The target is a C-type lectin domain-containing protein from Enterobius vermicularis.

Target sequence: KQQAANCSYPHISVPEIPACYFEVKETGNYSEVSNRCQEHGMHVASVLSKKENDFLLTFLMGKYGNSFEHFLGLTEQGTWEDGSPVSFINGSSRCNVALTRFGWKCRMYTEHSAICKRIKVD

Starting nanobody, numbered sequentially: QVQLVESGGGLVQAGGSLRLSCAASGYIDKFYYMGWFRQAPGKEREGVAAMLIGFNALLYADSVKGRFTISRDKGKNTVYLQMDSLKPEDTATYYCAAYEPTGWYTVYFHWGQGTQVTVSS

Predicted complex (target, then binder):
């Protein structure tokens, strides 16, 4: 019943994951897409479990098929932009990474779409 | 070895409705995704509507939101796409698609053969 738990259009959620998501479709470098996430009250997404990774992969595969790369919120220091503890890694780390159908890949100095996330309280 | 068979395509006037169905011939409880892509001549194949079965969620492309409805008949392992208020730009070959992850990263789609939807003005 918390207001922070609701995700209204254009944000999305699924029952099993306590977060709201938004896709930044316009490509940019990490800083640019991070700013766009902040305009929605979000951070570039942390990924804290295999289930969350599977959801995001399924979501992007379902929209684009095989052809997508979207920034996740891993910083060059190997931390999540939103401050969450690093509890799950599915590929490269200690770089800005994009989620791809082959796992997380370093994508430094290139432009991509992004997944934004806000963690639901409680 | 899952096979997907689409049906329900055809010719319809703008403003009309069609209902597509996709029957899976195998056991599908392990799919993360079952849904629809479409491809018009000269365009890339795009996702239209999907059930994220493992996540209890539905997704729709912005262009069809509010007009198309995806649903499932659990008794027949069948997914339906109800298409209302059809527009000429909905003209395309519609493909049923399903996938289950195998391993961490590799995704393998199963595709139907496609069914043509033509919306005349």
């Amino acid at each position: 019943k918390q207001q922070a738990a609701n995700c209204s259009y254009p944000h999305i959620s699924v029952p099993e994951i306590p977060a709201c998501y938004f896709e930044v479709k316009e490509t940019g470098n990490y800083s640019e897409v991070s700013n766009r996430c902040q305009e929605h009250g979000m951070h570039v997404a942390s990924v804290l479990s295999k289930k969350e990774n599977d959801f995001l992969l399924t979501f992007l595969m379902g929209k684009y098929g095989n052809s997508f790369e979207h920034f996740l919120g891993l910083t060059e220091q190997g931390t999540w932009e939103d401050g969450s503890p690093v509890s799950f890694i599915n590929g490269s780390s200690r770089c800005n990474v994009a989620l791809t159908r082959f796992g997380w890949k370093c994508r430094m100095y290139t432009e991509h779409s992004a997944i934004c996330k806000r963690i639901k309280v409680d | 070895q899952v096979q997907l068979v689409e049906s329900g395509g055809g010719l319809v006037q703008a403003g009309g409705s069609l209902r597509l169905s996709c029957a899976a011939s195998g056991y599908i409880d392990k799919f993360y995704y079952m849904g629809w892509f479409r491809q018009a001549p000269g365009k890339e194949r795009e996702g239209v509507a999907a059930m994220l079965i493992g996540f209890n969620a539905l997704l729709y492309a912005d262009s069809v939101k509010g007009r198309f409805t995806i649903s499932r008949d659990k008794g027949k392992n069948t997914v339906y796409l109800q298409m209302d208020s059809l527009k000429p730009e909905d003209t395309a070959t519609y493909y049923c698609a399903a996938y289950e992850p195998t391993g961490w990263y590799t995704v393998y789609f199963h595709w139907g053969q496609g069914t043509q939807v033509t919306v005349s003005s």

Every structure and outcome here comes from computational prediction, with nothing measured in an assay.

## Trial 1: p.Tyr32Leu + p.Leu52Ala + p.Leu59Ile

In the binder, CDR1 Tyr32 hydrogen-bonds to target Asp54 and rests against Thr58. In CDR2, Leu52 grazes target Phe55 and Thr58, while Leu59 meets target Phe59. With these swaps, predicted binding goes down sharply, and no reliable pose emerges. Losing the tyrosine hydroxyl and reshaping two hydrophobic contacts may together loosen the hold on the target helix.

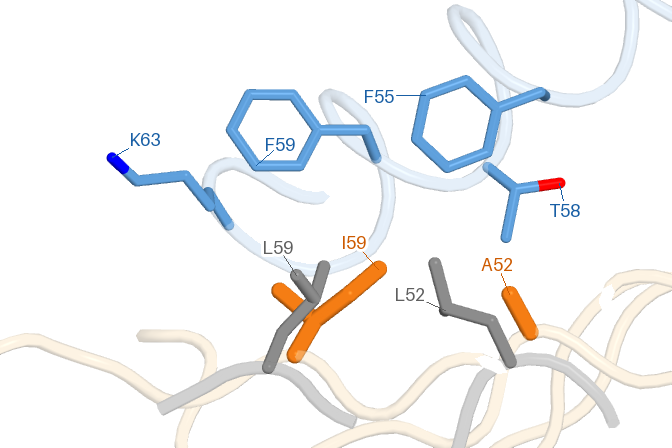
Swaps p.Leu59Ile and p.Leu52Ala near target Phe55, Thr58 and Phe59, with old side chains gray, new ones orange and target residues blue. In every panel, a dashed line is a polar contact in that particular model; the discussion ignores those that don't recur across predictions.

## Trial 2: p.Leu59Phe + p.Thr106Lys

Binder Leu59 lies against target Phe59, and CDR3 Thr106 brushes target Arg101. Against the running best, this variant roughly ties on predicted affinity and is not kept. The new phenylalanine leans on target Lys63 instead, while Lys106 finds no stable partner. One packing contact seems to substitute for another.

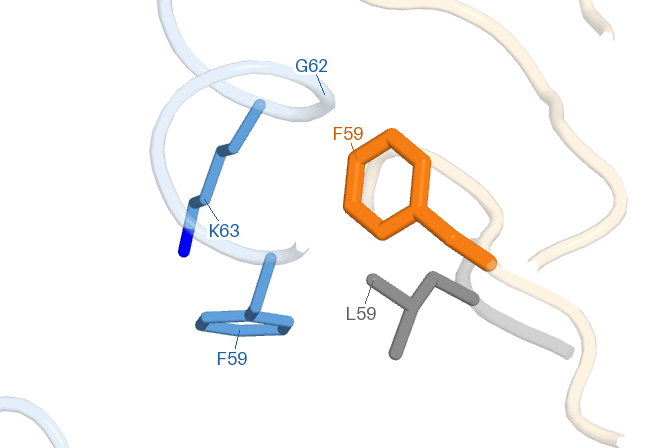
Swap p.Leu59Phe beside target Phe59, Gly62 and Lys63.

## Trial 3: p.Tyr33Glu + p.Asn56Asp + p.Tyr105Ile

Binder Tyr33 covers target Gly62, Asn56 touches target Pro15 and hydrogen-bonds to Glu16, and Tyr105 lies on target Gly103. Modified through these swaps, the binder falls steeply in modelled affinity, and its placement becomes uncertain. Asp56 would bring a negative charge to target Glu16, a plausible penalty, although two aromatic contacts also change.

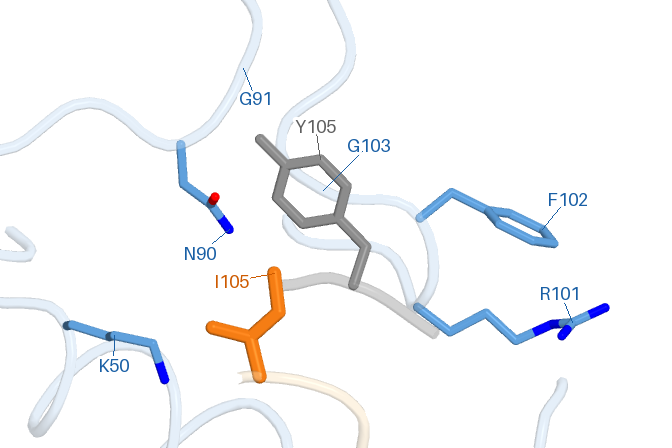
Swap p.Tyr105Ile, overlaid on the earlier pose, near target Asn90, Arg101 and Gly103.

## Trial 4: p.Tyr33Asp + p.Asn56Leu + p.Leu59His

The binder residues replaced here contact target Gly62 (Tyr33), Pro15 and Glu16 (Asn56), and Phe59 (Leu59). Given these swaps, computed binding drops far below the running best, with no dependable pose. Leucine cannot hydrogen-bond to target Glu16, and an acid at binder position 33 may be costly to bury against the helix.

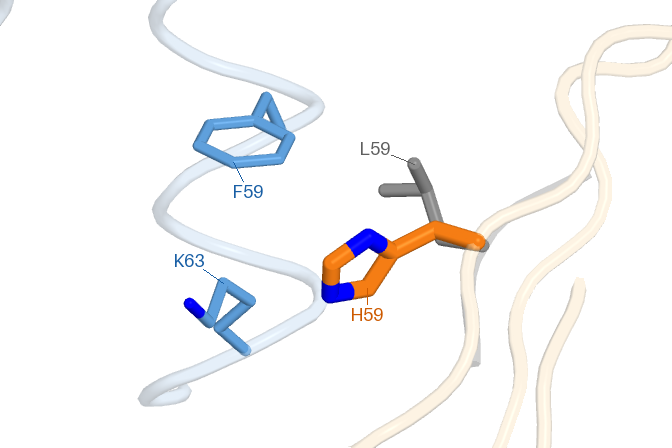
Swap p.Leu59His, overlaid on the earlier pose, near target Phe59 and Lys63.

## Trial 5: p.Asn56Glu + p.Phe109Arg

Binder Asn56 hydrogen-bonds to target Glu16, and CDR3 Phe109 sits over target Met61 and Gly65. For this variant, predicted affinity relative to the running best falls heavily, and the complex is poorly defined. Either swap could be responsible, since one pairs two acids and the other puts a charge on a nonpolar patch.

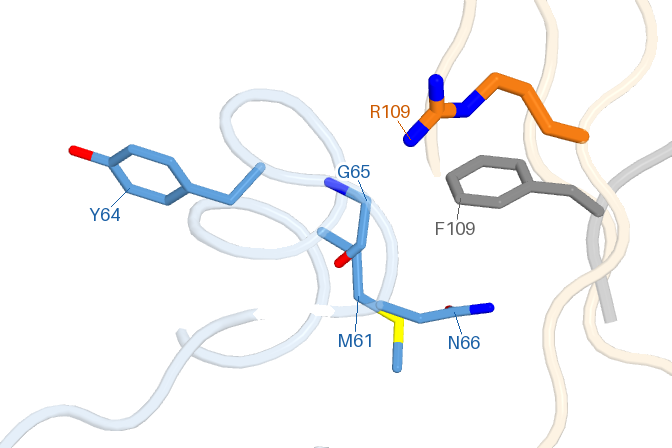
Swap p.Phe109Arg near target Met61, Gly65 and Asn66.

## Trial 6: p.Asn56Arg + p.Tyr99Met

Binder Asn56 meets target Pro15 and Glu16, while CDR3 Tyr99 rests on target Met61. This variant is predicted to bind better and becomes the running best. Arg56 forms a salt bridge with target Glu16, and Met99 reaches target Thr58 as well as Met61. Complementary charge and a flexible hydrophobic chain could both help, but their shares cannot be separated.

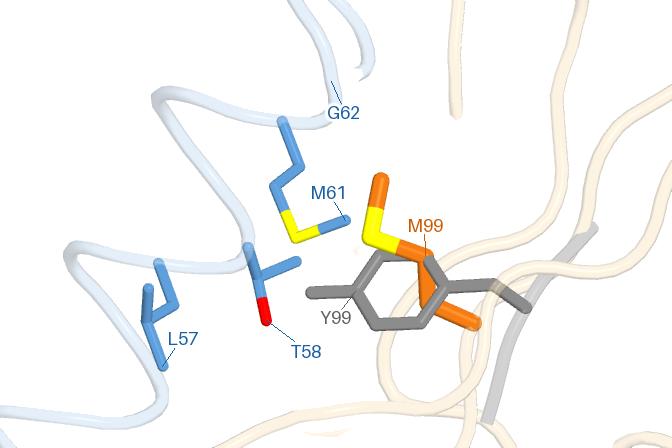
Swap p.Tyr99Met beside target Leu57, Thr58 and Met61.

## Trial 7: p.Pro101Ile + p.Thr106Asn

In CDR3, Pro101 has no lasting target contact, and Thr106 skims target Leu57, Arg101 and Phe102. With this pair, predicted binding goes down, so neither swap is kept. Ile101 settles against target Asp54 and Leu57, while Asn106 has no regular partner. Binder Trp104 and Tyr105 gain contact with target Phe88 and Gly103, respectively. These contacts do not readily explain the loss.

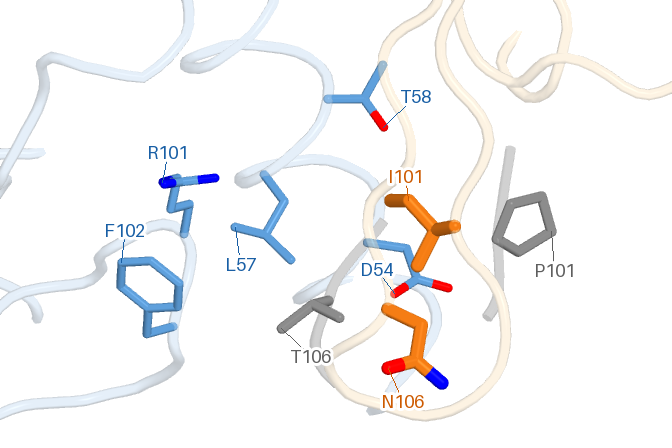
Swaps p.Pro101Ile and p.Thr106Asn near target Asp54, Leu57, Arg101 and Phe102.

## Trial 8: p.Tyr32Asn + p.Gly54Asn + p.Phe55Val

Binder Tyr32 hydrogen-bonds to target Asp54, and Gly54 grazes target Glu16. The binder's CDR2 Phe55 nestles among target Val14, Lys51, Asp54, Phe55 and Thr58. Against the running best, the variant loses badly on computed affinity and has no convincing pose. Valine probably underfills the ring's space, and Asn32 may be too short to reach target Asp54.

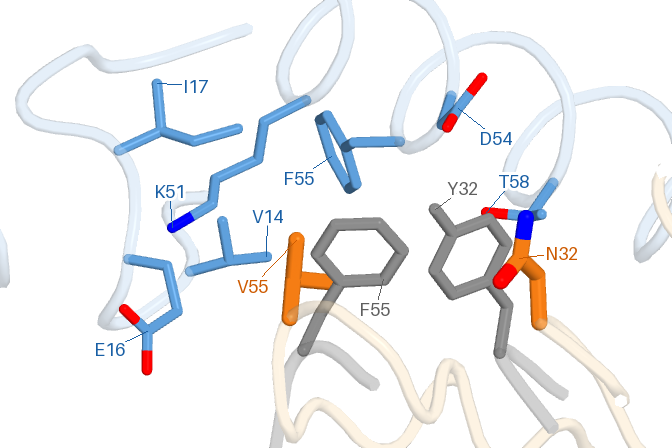
Swaps p.Phe55Val and p.Tyr32Asn near target Val14, Asp54, Phe55 and Thr58.

## Trial 9: p.Arg56Asn + p.Thr102Val + p.Phe109Glu

Binder Arg56 pairs with target Glu16, Thr102 lightly touches target Lys50, and Phe109 covers target Met61. With the binder so modified, its predicted affinity plunges and no trustworthy pose remains. Asn56 was compatible with the starting complex, so suspicion falls more on Glu109, a charge facing methionine.

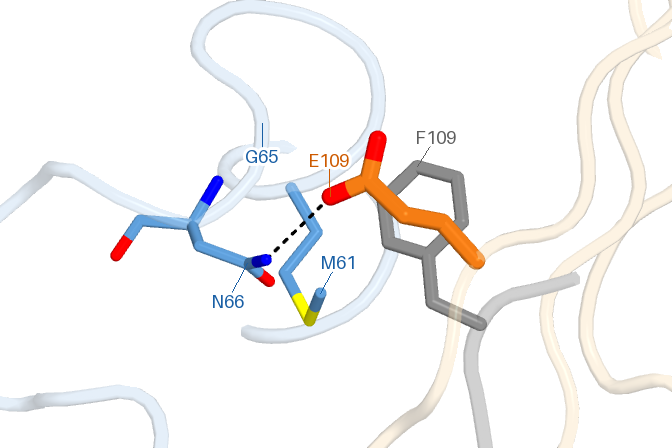
Swap p.Phe109Glu near target Met61, Gly65 and Asn66.

## Trial 10: p.Phe55Leu + p.Arg56Lys + p.Tyr105Asp

Binder Phe55 fills the space between target Val14 and the helix, and Arg56 bridges to target Glu16. Tyr105 now touches target Phe88 and Asn90, with a backbone hydrogen bond to Asn53. Given these swaps, modelled binding drops steeply and the pose is unresolved. Lysine preserves the positive charge, so the lost ring at 55 or the new acid at 105 seems a likelier cause.

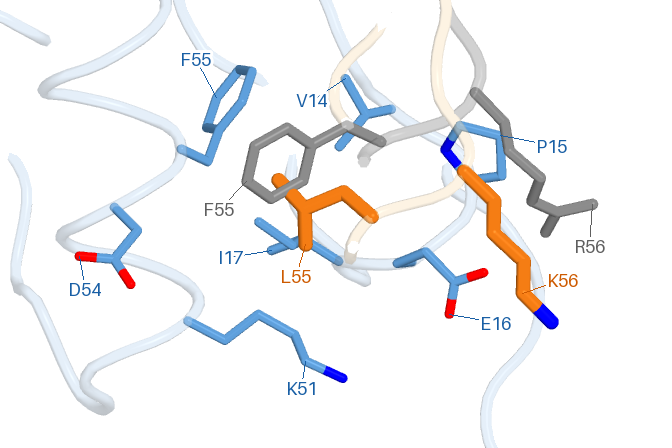
Swaps p.Phe55Leu and p.Arg56Lys near target Val14, Glu16 and Phe55.

## Trial 11: p.Phe55His + p.Leu59Met + p.Phe109Lys

Three hydrophobic binder residues change: Phe55 beside target Val14 and Phe55, Leu59 on target Phe59, and Phe109 on target Met61. Relative to the running best, predicted affinity falls a long way, with no credible placement. Histidine and lysine both bring polarity to largely nonpolar contacts, which may explain the decline.

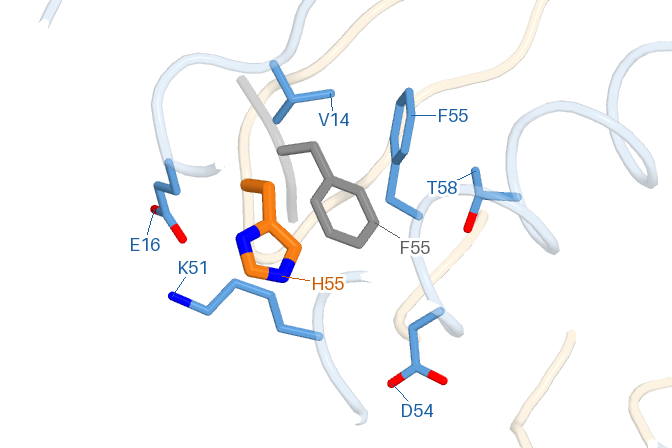
Swap p.Phe55His among target Val14, Asp54, Phe55 and Thr58.

## Trial 12: p.Arg56Asn + p.Tyr105Gly

Binder Arg56 holds the salt bridge to target Glu16, while Tyr105 contacts target Asn53, Phe88 and Asn90. The variant is expected to bind about equally and is not adopted. Asn56 again touches target Pro15 and hydrogen-bonds to Glu16. Gly105 keeps the backbone bond to target Asn53 and adds one to Asn90. Neither the salt bridge nor this ring appears essential, perhaps because hydrogen bonds compensate.

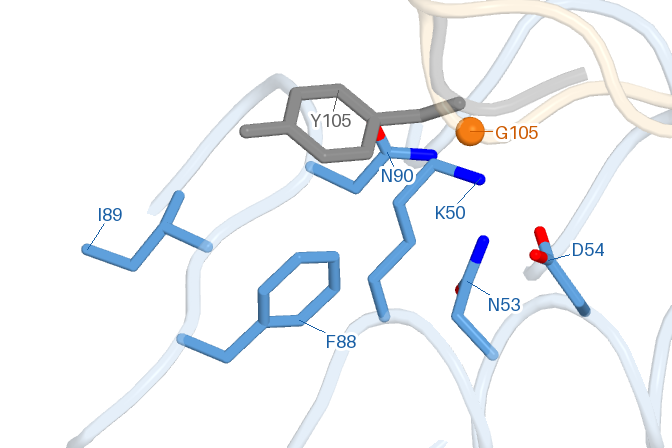
Swap p.Tyr105Gly near target Asn53, Phe88 and Asn90.

## Trial 13: p.Tyr33Phe + p.Thr102Ser

Binder Tyr33 lies across target Thr58 and Gly62, and Thr102 just reaches target Lys50. With these swaps, predicted binding goes down and the running best stands. Phe33 retains both contacts, Ser102 has no consistent partner, and binder Leu59 and Trp104 pick up target Lys63 and Lys50, respectively. The contacts offer no clear cause.

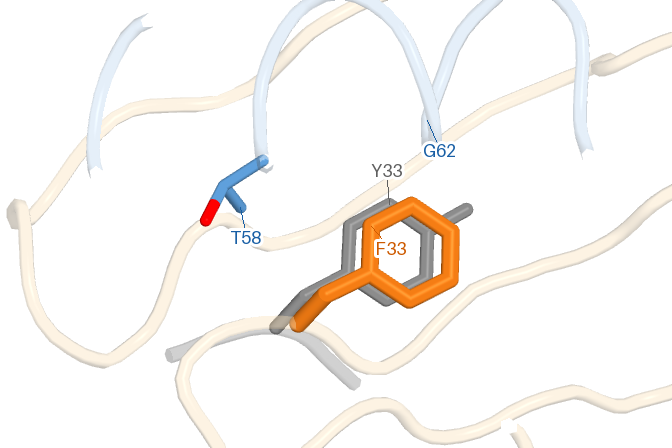
Swap p.Tyr33Phe beside target Thr58 and Gly62.

## Trial 14: p.Phe55Met + p.Leu59Gln + p.Tyr105Arg

Binder Phe55 sits between target Val14 and the helix, Leu59 meets target Phe59, and Tyr105 lies on target Phe88 and Asn90. Against the running best, this variant loses heavily on predicted affinity and yields no firm pose. Methionine may lack the flat surface that position 55 seems to need, though the polar Gln59 or charged Arg105 could also contribute.

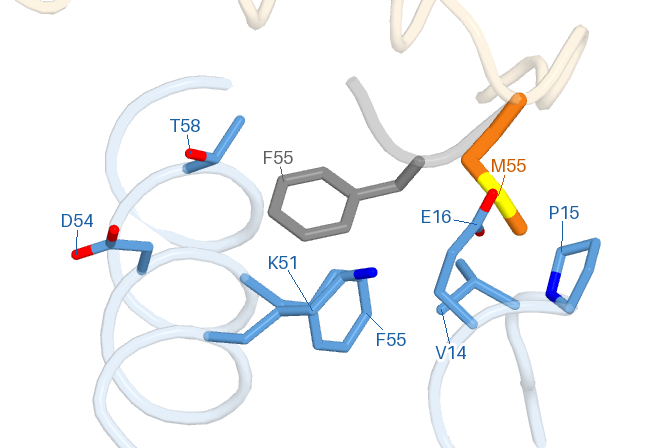
Swap p.Phe55Met, overlaid on the earlier pose, near target Val14, Phe55 and Thr58.

## Trial 15: p.Tyr33Ser + p.Gly54Lys + p.Pro101Ile

Binder Tyr33 rests on target Thr58 and Gly62, Gly54 skims target Glu16, and Pro101 lacks a stable contact. Modified in this way, the binder rises markedly in predicted affinity and becomes the running best. Ser33 only brushes target Thr58 and Gly62, Lys54 still just grazes target Glu16, and Ile101 contacts target Asp54.

Nearby, binder framework Phe37 trades target Gly62 for Lys63 and Tyr64, binder Ala50 gains Gly62, and Tyr32 loses its hydrogen bond to target Asp54. A small, neutral residue at 33 may let the helix reseat, and Lys54 may add attraction toward Glu16. No swap is isolated, however, and Ile101 also appeared in the weaker prediction of trial 7.

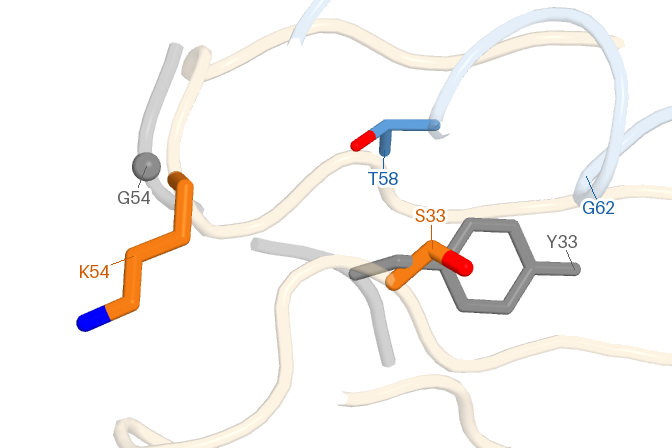
Swaps p.Tyr33Ser and p.Gly54Lys, with target Thr58 and Gly62.

## What the predictions favor

The best design overall carries p.Tyr33Ser + p.Gly54Lys + p.Asn56Arg + p.Tyr99Met + p.Pro101Ile. It is predicted to bind far better than the start, with a confidently modelled interface.

Final sequence: QVQLVESGGGLVQAGGSLRLSCAASGYIDKFYSMGWFRQAPGKEREGVAAMLIKFRALLYADSVKGRFTISRDKGKNTVYLQMDSLKPEDTATYYCAAMEITGWYTVYFHWGQGTQVTVSS

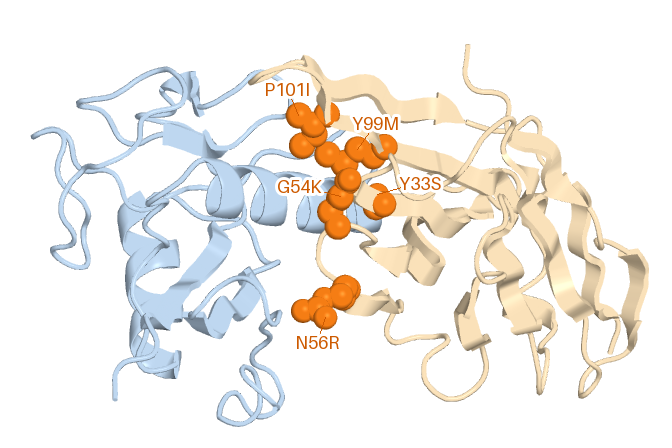
The final complex, with the target pale blue, the binder pale orange and side chains that differ from the start as orange spheres.

The predictions favor hydrophobic coverage of the target's helical surface from Asp54 to Tyr64. Binder Tyr32 and Ile101 meet target Asp54, Phe55 lodges between target Val14 and the helix, and Met99, Val107 and Phe109 surround target Met61. Leu59 covers target Phe59, although phenylalanine is tolerated at that binder position. The framework contributes through Phe37 and a backbone hydrogen bond from Gly47 to target Lys63.

Around this core, the models favor polar partners: arginine or asparagine at binder 56 for target Glu16, binder Asp62 for target Lys25, and the Trp104 backbone for target Lys50. Small, neutral serine at binder 33 suits the best combination.

The changes to avoid are acids at binder 33 or 56, charges at 105 or 109, and replacement of Tyr32 or Phe55. Each accompanies a large predicted loss, but always alongside other swaps, so its individual cost remains an inference.